Q: What chemical problem does this site on acetyl-CoA acetyltransferase pose?

A: It mixes greasy side chains on strands and loops with charged and polar groups. A binder has to cover the former without leaving the latter short of partners. All structures and binding effects here come from computation, not measurement.

Q: We begin with a helical minibinder of 92 residues.

The target: MATSVTGDLKDHKDRNKQGVTLHNMPVYPKEVLADAKSSLNIRPESGKRFGALVTASGYSTPVLYQAAGDAPTSPWIAVTKAGTDIIPA

The starting binder: SNPMPGVSYAEVNRIGEEAAREYGGDYAAYLANLVKKASPEIQAYFKEMSRERVAEIEAYLKENAGSKDKDIQAIMAQAREMKALQQKFINQ

What does Y9E do in the first round?

A: The binder's Tyr9 has no steady target contact, and replacing it is predicted to destabilize the complex. Glu9 forms a salt bridge with target Arg43 but sits near target Asp70, while binder Tyr27 loses packing. Repulsion and lost packing may outweigh the bridge, so the starting design remains the current lead.

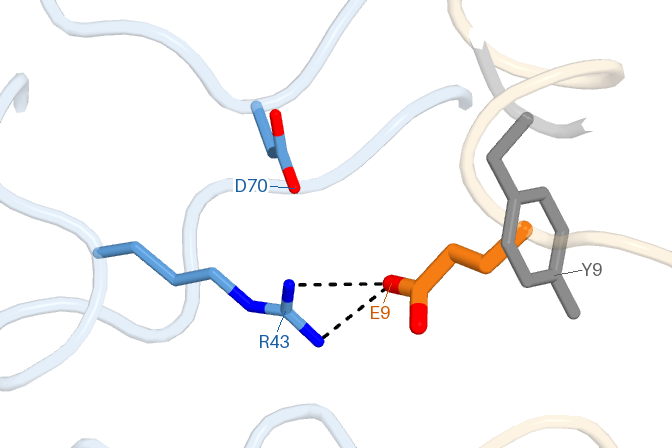
Y9E near target Arg43 and Asp70, with the old side chain gray, the new one orange and target residues blue. Only one of the repeated predictions is pictured each time, with dashes for its possible hydrogen bonds; the description keeps to bonds found in a majority of the models.

Q: What about R53K with E81D?

A: Binder Arg53 packs on target Gly51 and Leu53, while Glu81 only grazes target Val79 and Thr80. Predicted affinity is far lower. No reliable binding arrangement emerges, and neither change can be singled out, although both preserve charge.

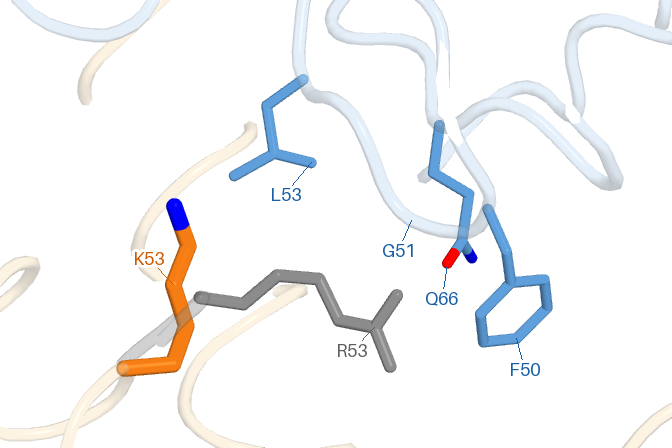
R53K laid onto the earlier pose, near target Gly51 and Leu53.

Q: And A20Q, Y23M, E56M and I75K together?

A: Binder Ala20 rests on target Pro75, Tyr23 on target Asp85, and Ile75 on target Thr55 and Pro62; Glu56 pairs with target Arg49. The set is predicted to destabilize the complex greatly. Its placement is uncertain, but removing a salt bridge and putting charge into a packing contact are both plausible costs.

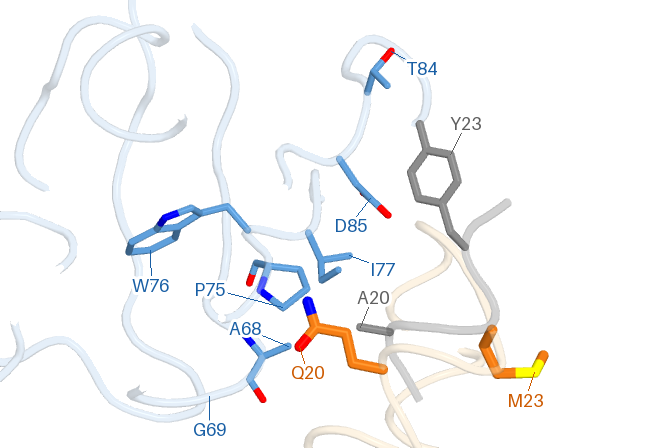
A20Q and Y23M laid onto the earlier pose, near target Pro75 and Asp85.

Q: How does E17Y fare?

A: The binder's Glu17 packs against and hydrogen-bonds to target Ser74. With tyrosine, predicted affinity falls steeply. The binder finds no dependable position, perhaps because a bulky ring fits poorly against this loop.

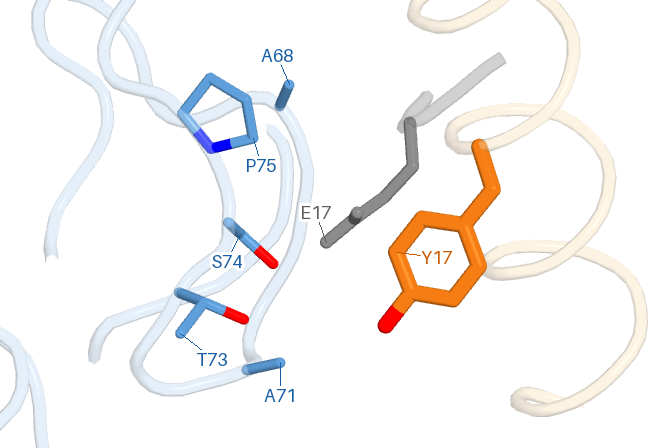
E17Y laid onto the earlier pose, near target Ser74 and Pro75.

Q: What happens with E52D?

A: Binder Glu52 makes a salt bridge with target Arg49. Shortening it is predicted to destabilize the complex severely, leaving no trustworthy model. Aspartate has the same charge but may lack the reach, and it also favors helices less.

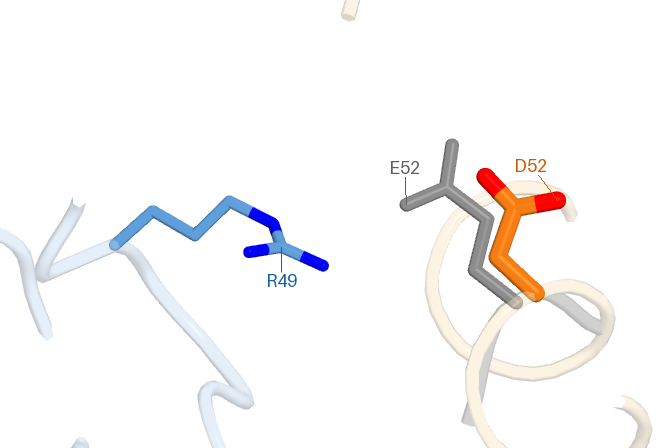
E52D laid onto the earlier pose, beside target Arg49.

Q: And M82Q?

A: Binder Met82 lies against target Leu53, Gln66 and Val79. Predicted affinity is much lower with glutamine. The new contacts are uncertain, but an amide probably pays for shedding water in this largely nonpolar patch.

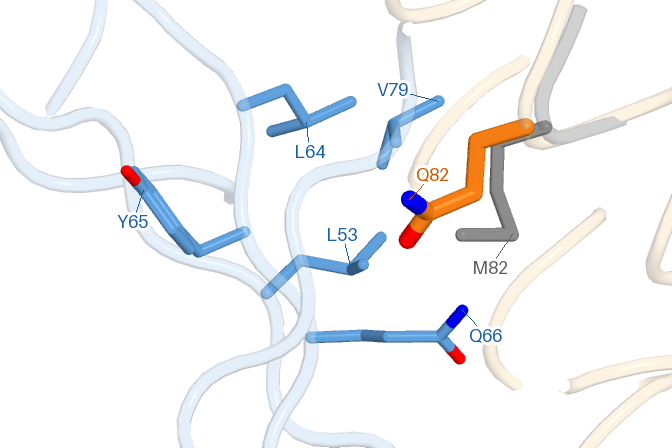
M82Q laid onto the earlier pose, among target Leu53, Gln66 and Val79.

Q: What does E81A do alone?

A: Binder Glu81 just brushes target Val79 and Thr80. Alanine is predicted to destabilize the complex greatly, and no clear arrangement results. Such faint contacts do not explain the loss. The starting design is still the current lead.

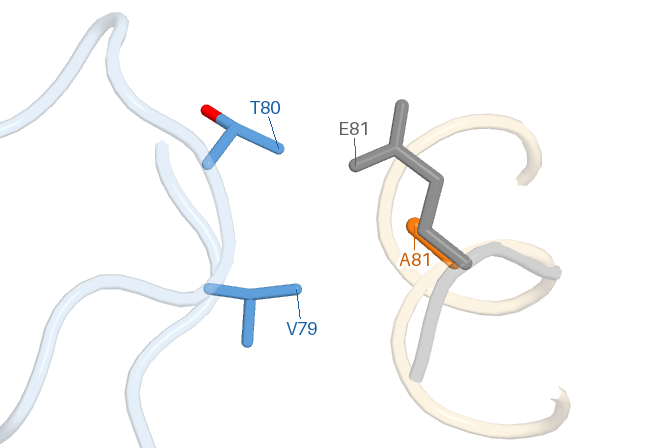
E81A laid onto the earlier pose, near target Val79 and Thr80.

Q: How about E17D with R53M?

A: Binder Glu17 hydrogen-bonds to target Ser74, and Arg53 lies on target Gly51 and Leu53. Predicted affinity is higher, and the pair becomes the current lead.

The binder shifts. Asp17 still packs on Ser74, and its backbone bonds to that of target Ala68. Met53 keeps arginine's contacts and adds target Gln66. An uncharged, flexible chain plausibly suits this patch, though the two changes share the credit.

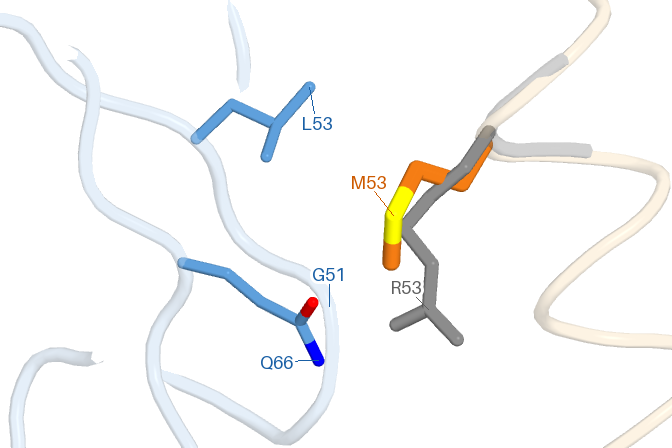
R53M near target Gly51, Leu53 and Gln66, with the old binder laid onto the new pose.

Q: What do V7L and N13A do to that design?

A: Binder Val7 has no steady partner. Asn13 hydrogen-bonds to the backbone of target Phe50 and Asp70 and packs on target Gly69 and Asp70. Together the changes are predicted to destabilize the complex sharply. No convincing placement remains; alanine's inability to replace those side-chain bonds is a likely, though unisolated, cause.

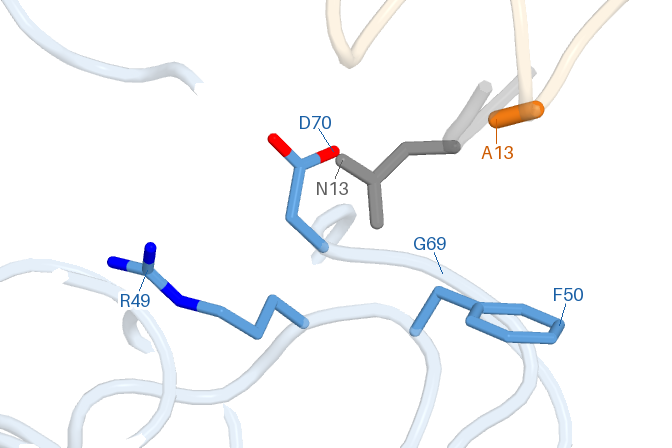
N13A laid onto the earlier pose, near target Phe50, Gly69 and Asp70.

Q: And Y23V?

A: In the current lead, the binder's loop residue Tyr23 has no steady target contact. Valine is predicted to stabilize the complex and is carried forward.

Val23 has no steady contact either, but the binder shifts, restoring Glu52's salt bridge to target Arg49 and Tyr60's packing on target Asn24. The benefit seems indirect, perhaps arising from the loop's shape.

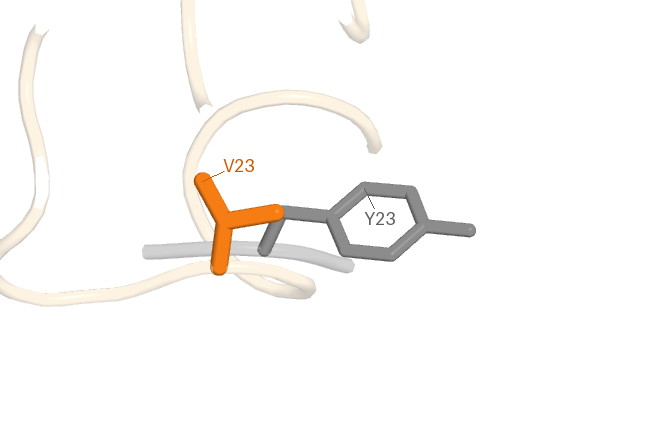
Y23V, with no target residue close enough to draw.

Q: What comes of N13D, G16A, A20P and Q78R?

A: Binder Asn13 bonds to target Asp70's backbone, Gly16 grazes target Ala68, and Ala20 packs on target Pro75 and Ile77. Gln78 bonds to the backbone of target Pro62 and Leu64 and packs against nearby residues. Predicted affinity drops a long way.

With no reliable structure, the cause stays open: Asp13 could repel Asp70, proline could break the first helix, and arginine may not reproduce glutamine's bonds.

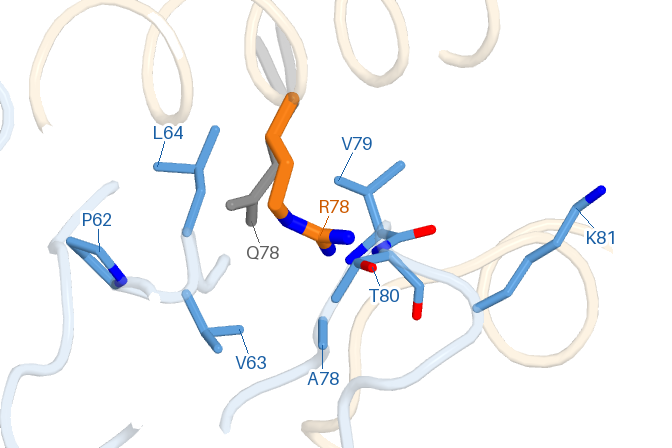
Q78R laid onto the earlier pose, near target Pro62, Leu64 and Val79.

Q: What about Y9E, D17N, A59L and Q87E?

A: Binder Asp17 packs on and hydrogen-bonds to target Ser74; Tyr9, Ala59 and Gln87 have no steady partners. This combination is predicted to stabilize the complex and becomes the current lead.

Glu9 now forms salt bridges with target Lys10 and Arg43, without the close approach to Asp70 seen in the first round. Asn17 keeps the Ser74 contacts, Leu59 brushes target Asn24, and Glu87 finds no steady partner. Glu9's better surroundings may explain the gain, but no change is isolated.

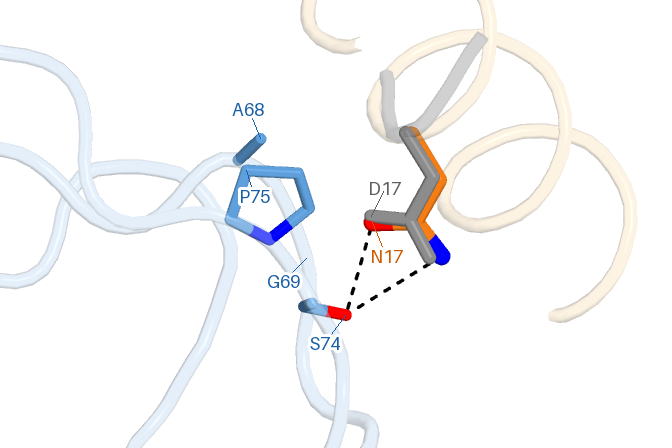
D17N near target Ser74 and Pro75.

Q: And N13E, M53R, L59A and Q86L?

A: Binder Asn13 hydrogen-bonds to target Asp70, Met53 packs on target Gly51, Leu53 and Gln66, Leu59 grazes target Asn24, and Gln86 bonds to Gln66. Predicted affinity is lower, so the set is dropped.

Glu13 gains hydrogen bonds but brings negative charge near Asp70, and Arg53 brings positive charge near target Arg49. Ala59 still grazes Asn24, while Leu86 and binder Tyr30 make no hydrogen bond to Gln66. Repulsion and those lost bonds probably both contribute.

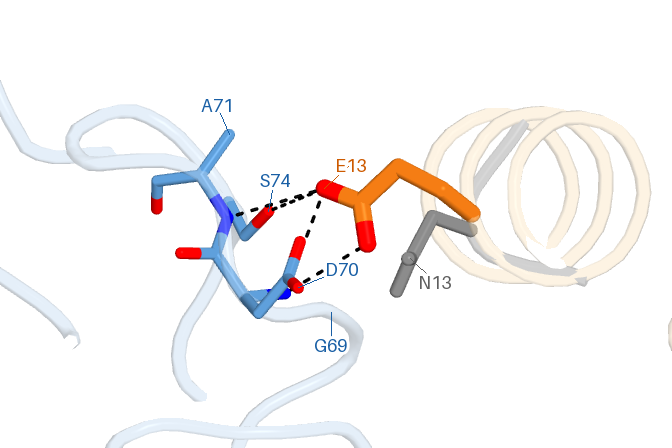
N13E near target Asp70, Ala71 and Ser74, with the old binder laid onto the new pose.

Q: What does E56A do?

A: Binder Glu56 now has a hydrogen bond to target Asn24 that involves backbone. Predicted affinity is essentially unchanged, and the current lead stays. Ala56 keeps that bond and packs on target Gly7, while binder Tyr60 loses Asn24. The carboxylate appears dispensable in this arrangement.

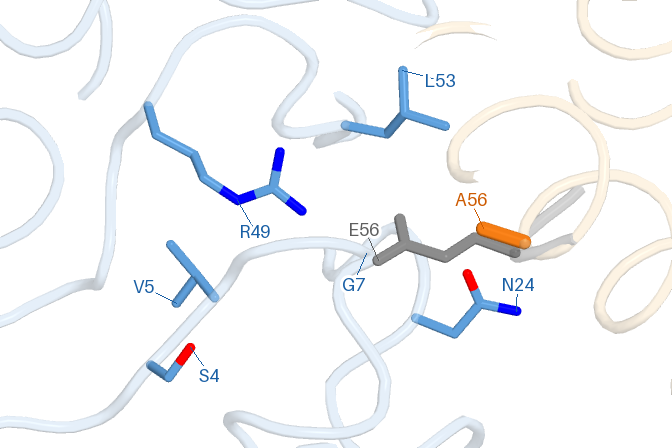
E56A near target Gly7, Asn24 and Arg49.

Q: How do S1N, E52D, M53Y and E81Q fare?

A: Binder Ser1 pairs backbone to backbone with target Lys10, and Met53 covers target Gly51, Leu53 and Gln66. Glu52 and Glu81 only skim target Leu9 and Val79, respectively. The set is predicted to destabilize the complex greatly.

The binder shifts, and Asn1 and Asp52 have no steady contacts, although Gln81 packs on Val79. Tyr53 bonds to target Phe50's backbone but gives up Leu53 and Gln66, and binder Met49 leaves Phe50. The rigid ring may fit poorly, though the other changes could matter too.

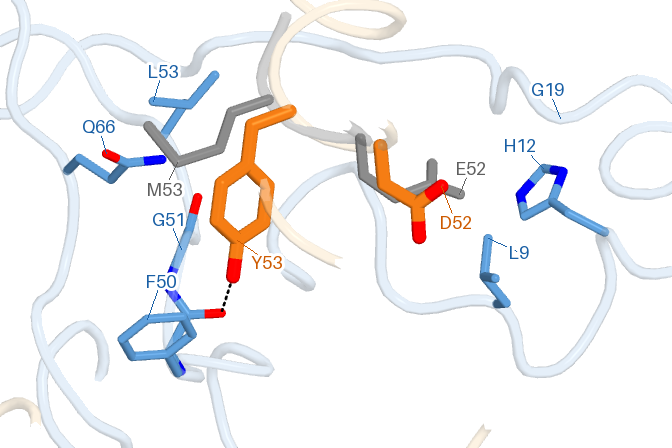
M53Y and E52D near target Leu9, Phe50, Gly51 and Leu53.

Q: And L59F?

A: Binder Leu59 makes only glancing contact with target Asn24. Phenylalanine leaves predicted affinity about level and is not kept. It does pack on Asn24, but covering a polar residue at the rim probably earns little.

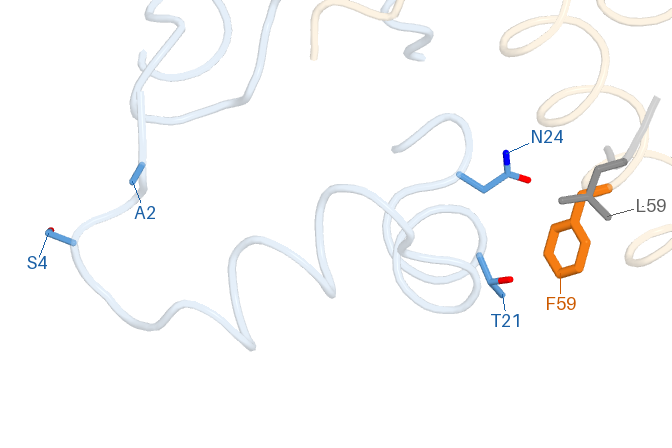
L59F near target Thr21 and Asn24.

Q: What about G25R?

A: The binder's loop residue Gly25 makes a backbone hydrogen bond with target Asp85. Arginine is predicted to destabilize the complex severely, with no credible placement. Although it could complement the aspartate's charge, the turn may need backbone angles that glycine adopts most easily.

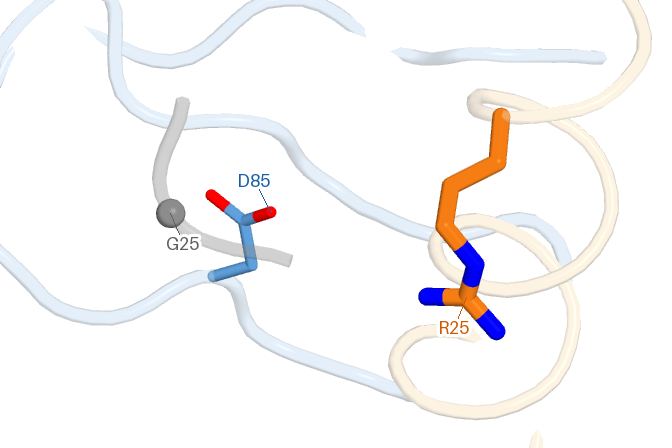
G25R laid onto the earlier pose, beside target Asp85.

Q: And E63P?

A: Binder Glu63, in the third helix, has no steady target contact. Predicted affinity hardly moves, so the current lead stays. Pro63 has no steady contact either, and binder Gln86 loses its bond to target Gln66. The contacts do not explain why a helix breaker is tolerated here.

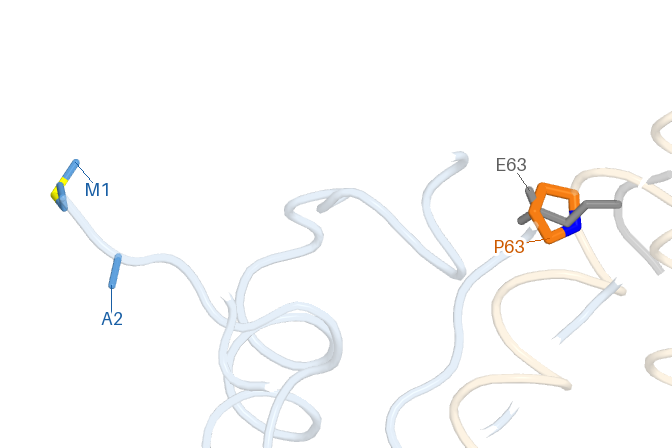
E63P near target Met1 and Ala2.

Q: Which design comes out best overall?

A: The one from round twelve, carrying Y9E, E17N, Y23V, R53M, A59L and Q87E. Its predicted affinity is far higher than the starting design's, and its interface is modelled with confidence.

Its sequence: SNPMPGVSEAEVNRIGNEAAREVGGDYAAYLANLVKKASPEIQAYFKEMSREMVAEIELYLKENAGSKDKDIQAIMAQAREMKALQEKFINQ

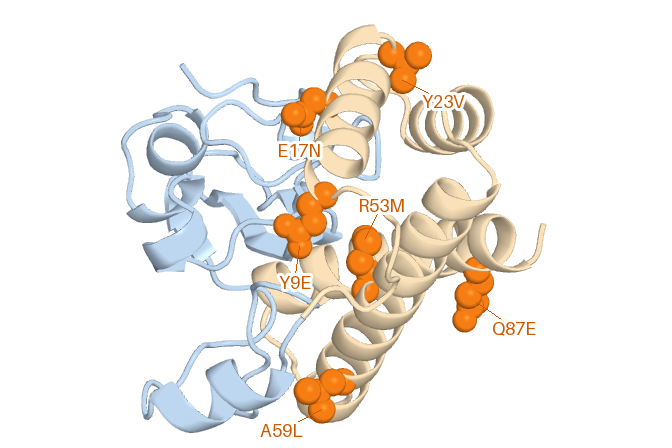
The final complex, with the target pale blue, the binder pale orange and side chains that differ from the start as orange spheres.

Q: So what does this target want from a binder?

A: The predictions favor a nonpolar center: binder Met53, Ile57 and Met82 around target Leu53, with Leu34, Phe46 and Met49 on target Phe50. Binder Ala20 and Ile75 extend the packing to target Pro75 and Pro62.

Around that center, they favor neutral hydrogen-bonding groups: binder Asn13 at target Asp70, Asn17 at target Ser74, Gln78 along the backbone of target Pro62 and Leu64, and Tyr27, Tyr30 and Gln86 at target Gln66. Binder Glu9 seems useful when it reaches target Lys10 and Arg43 while avoiding Asp70. Several of these preferences rest on modelled contacts or grouped changes.

The predictions favor keeping Gly25 and Val23 in the binder's loop, and caution against altering Glu52 or Glu81. Binder positions 56, 59 and 63 show some tolerance. They disfavor a bulky ring at binder position 17, an amide at 82, and like charges beside target Asp70 or Arg49.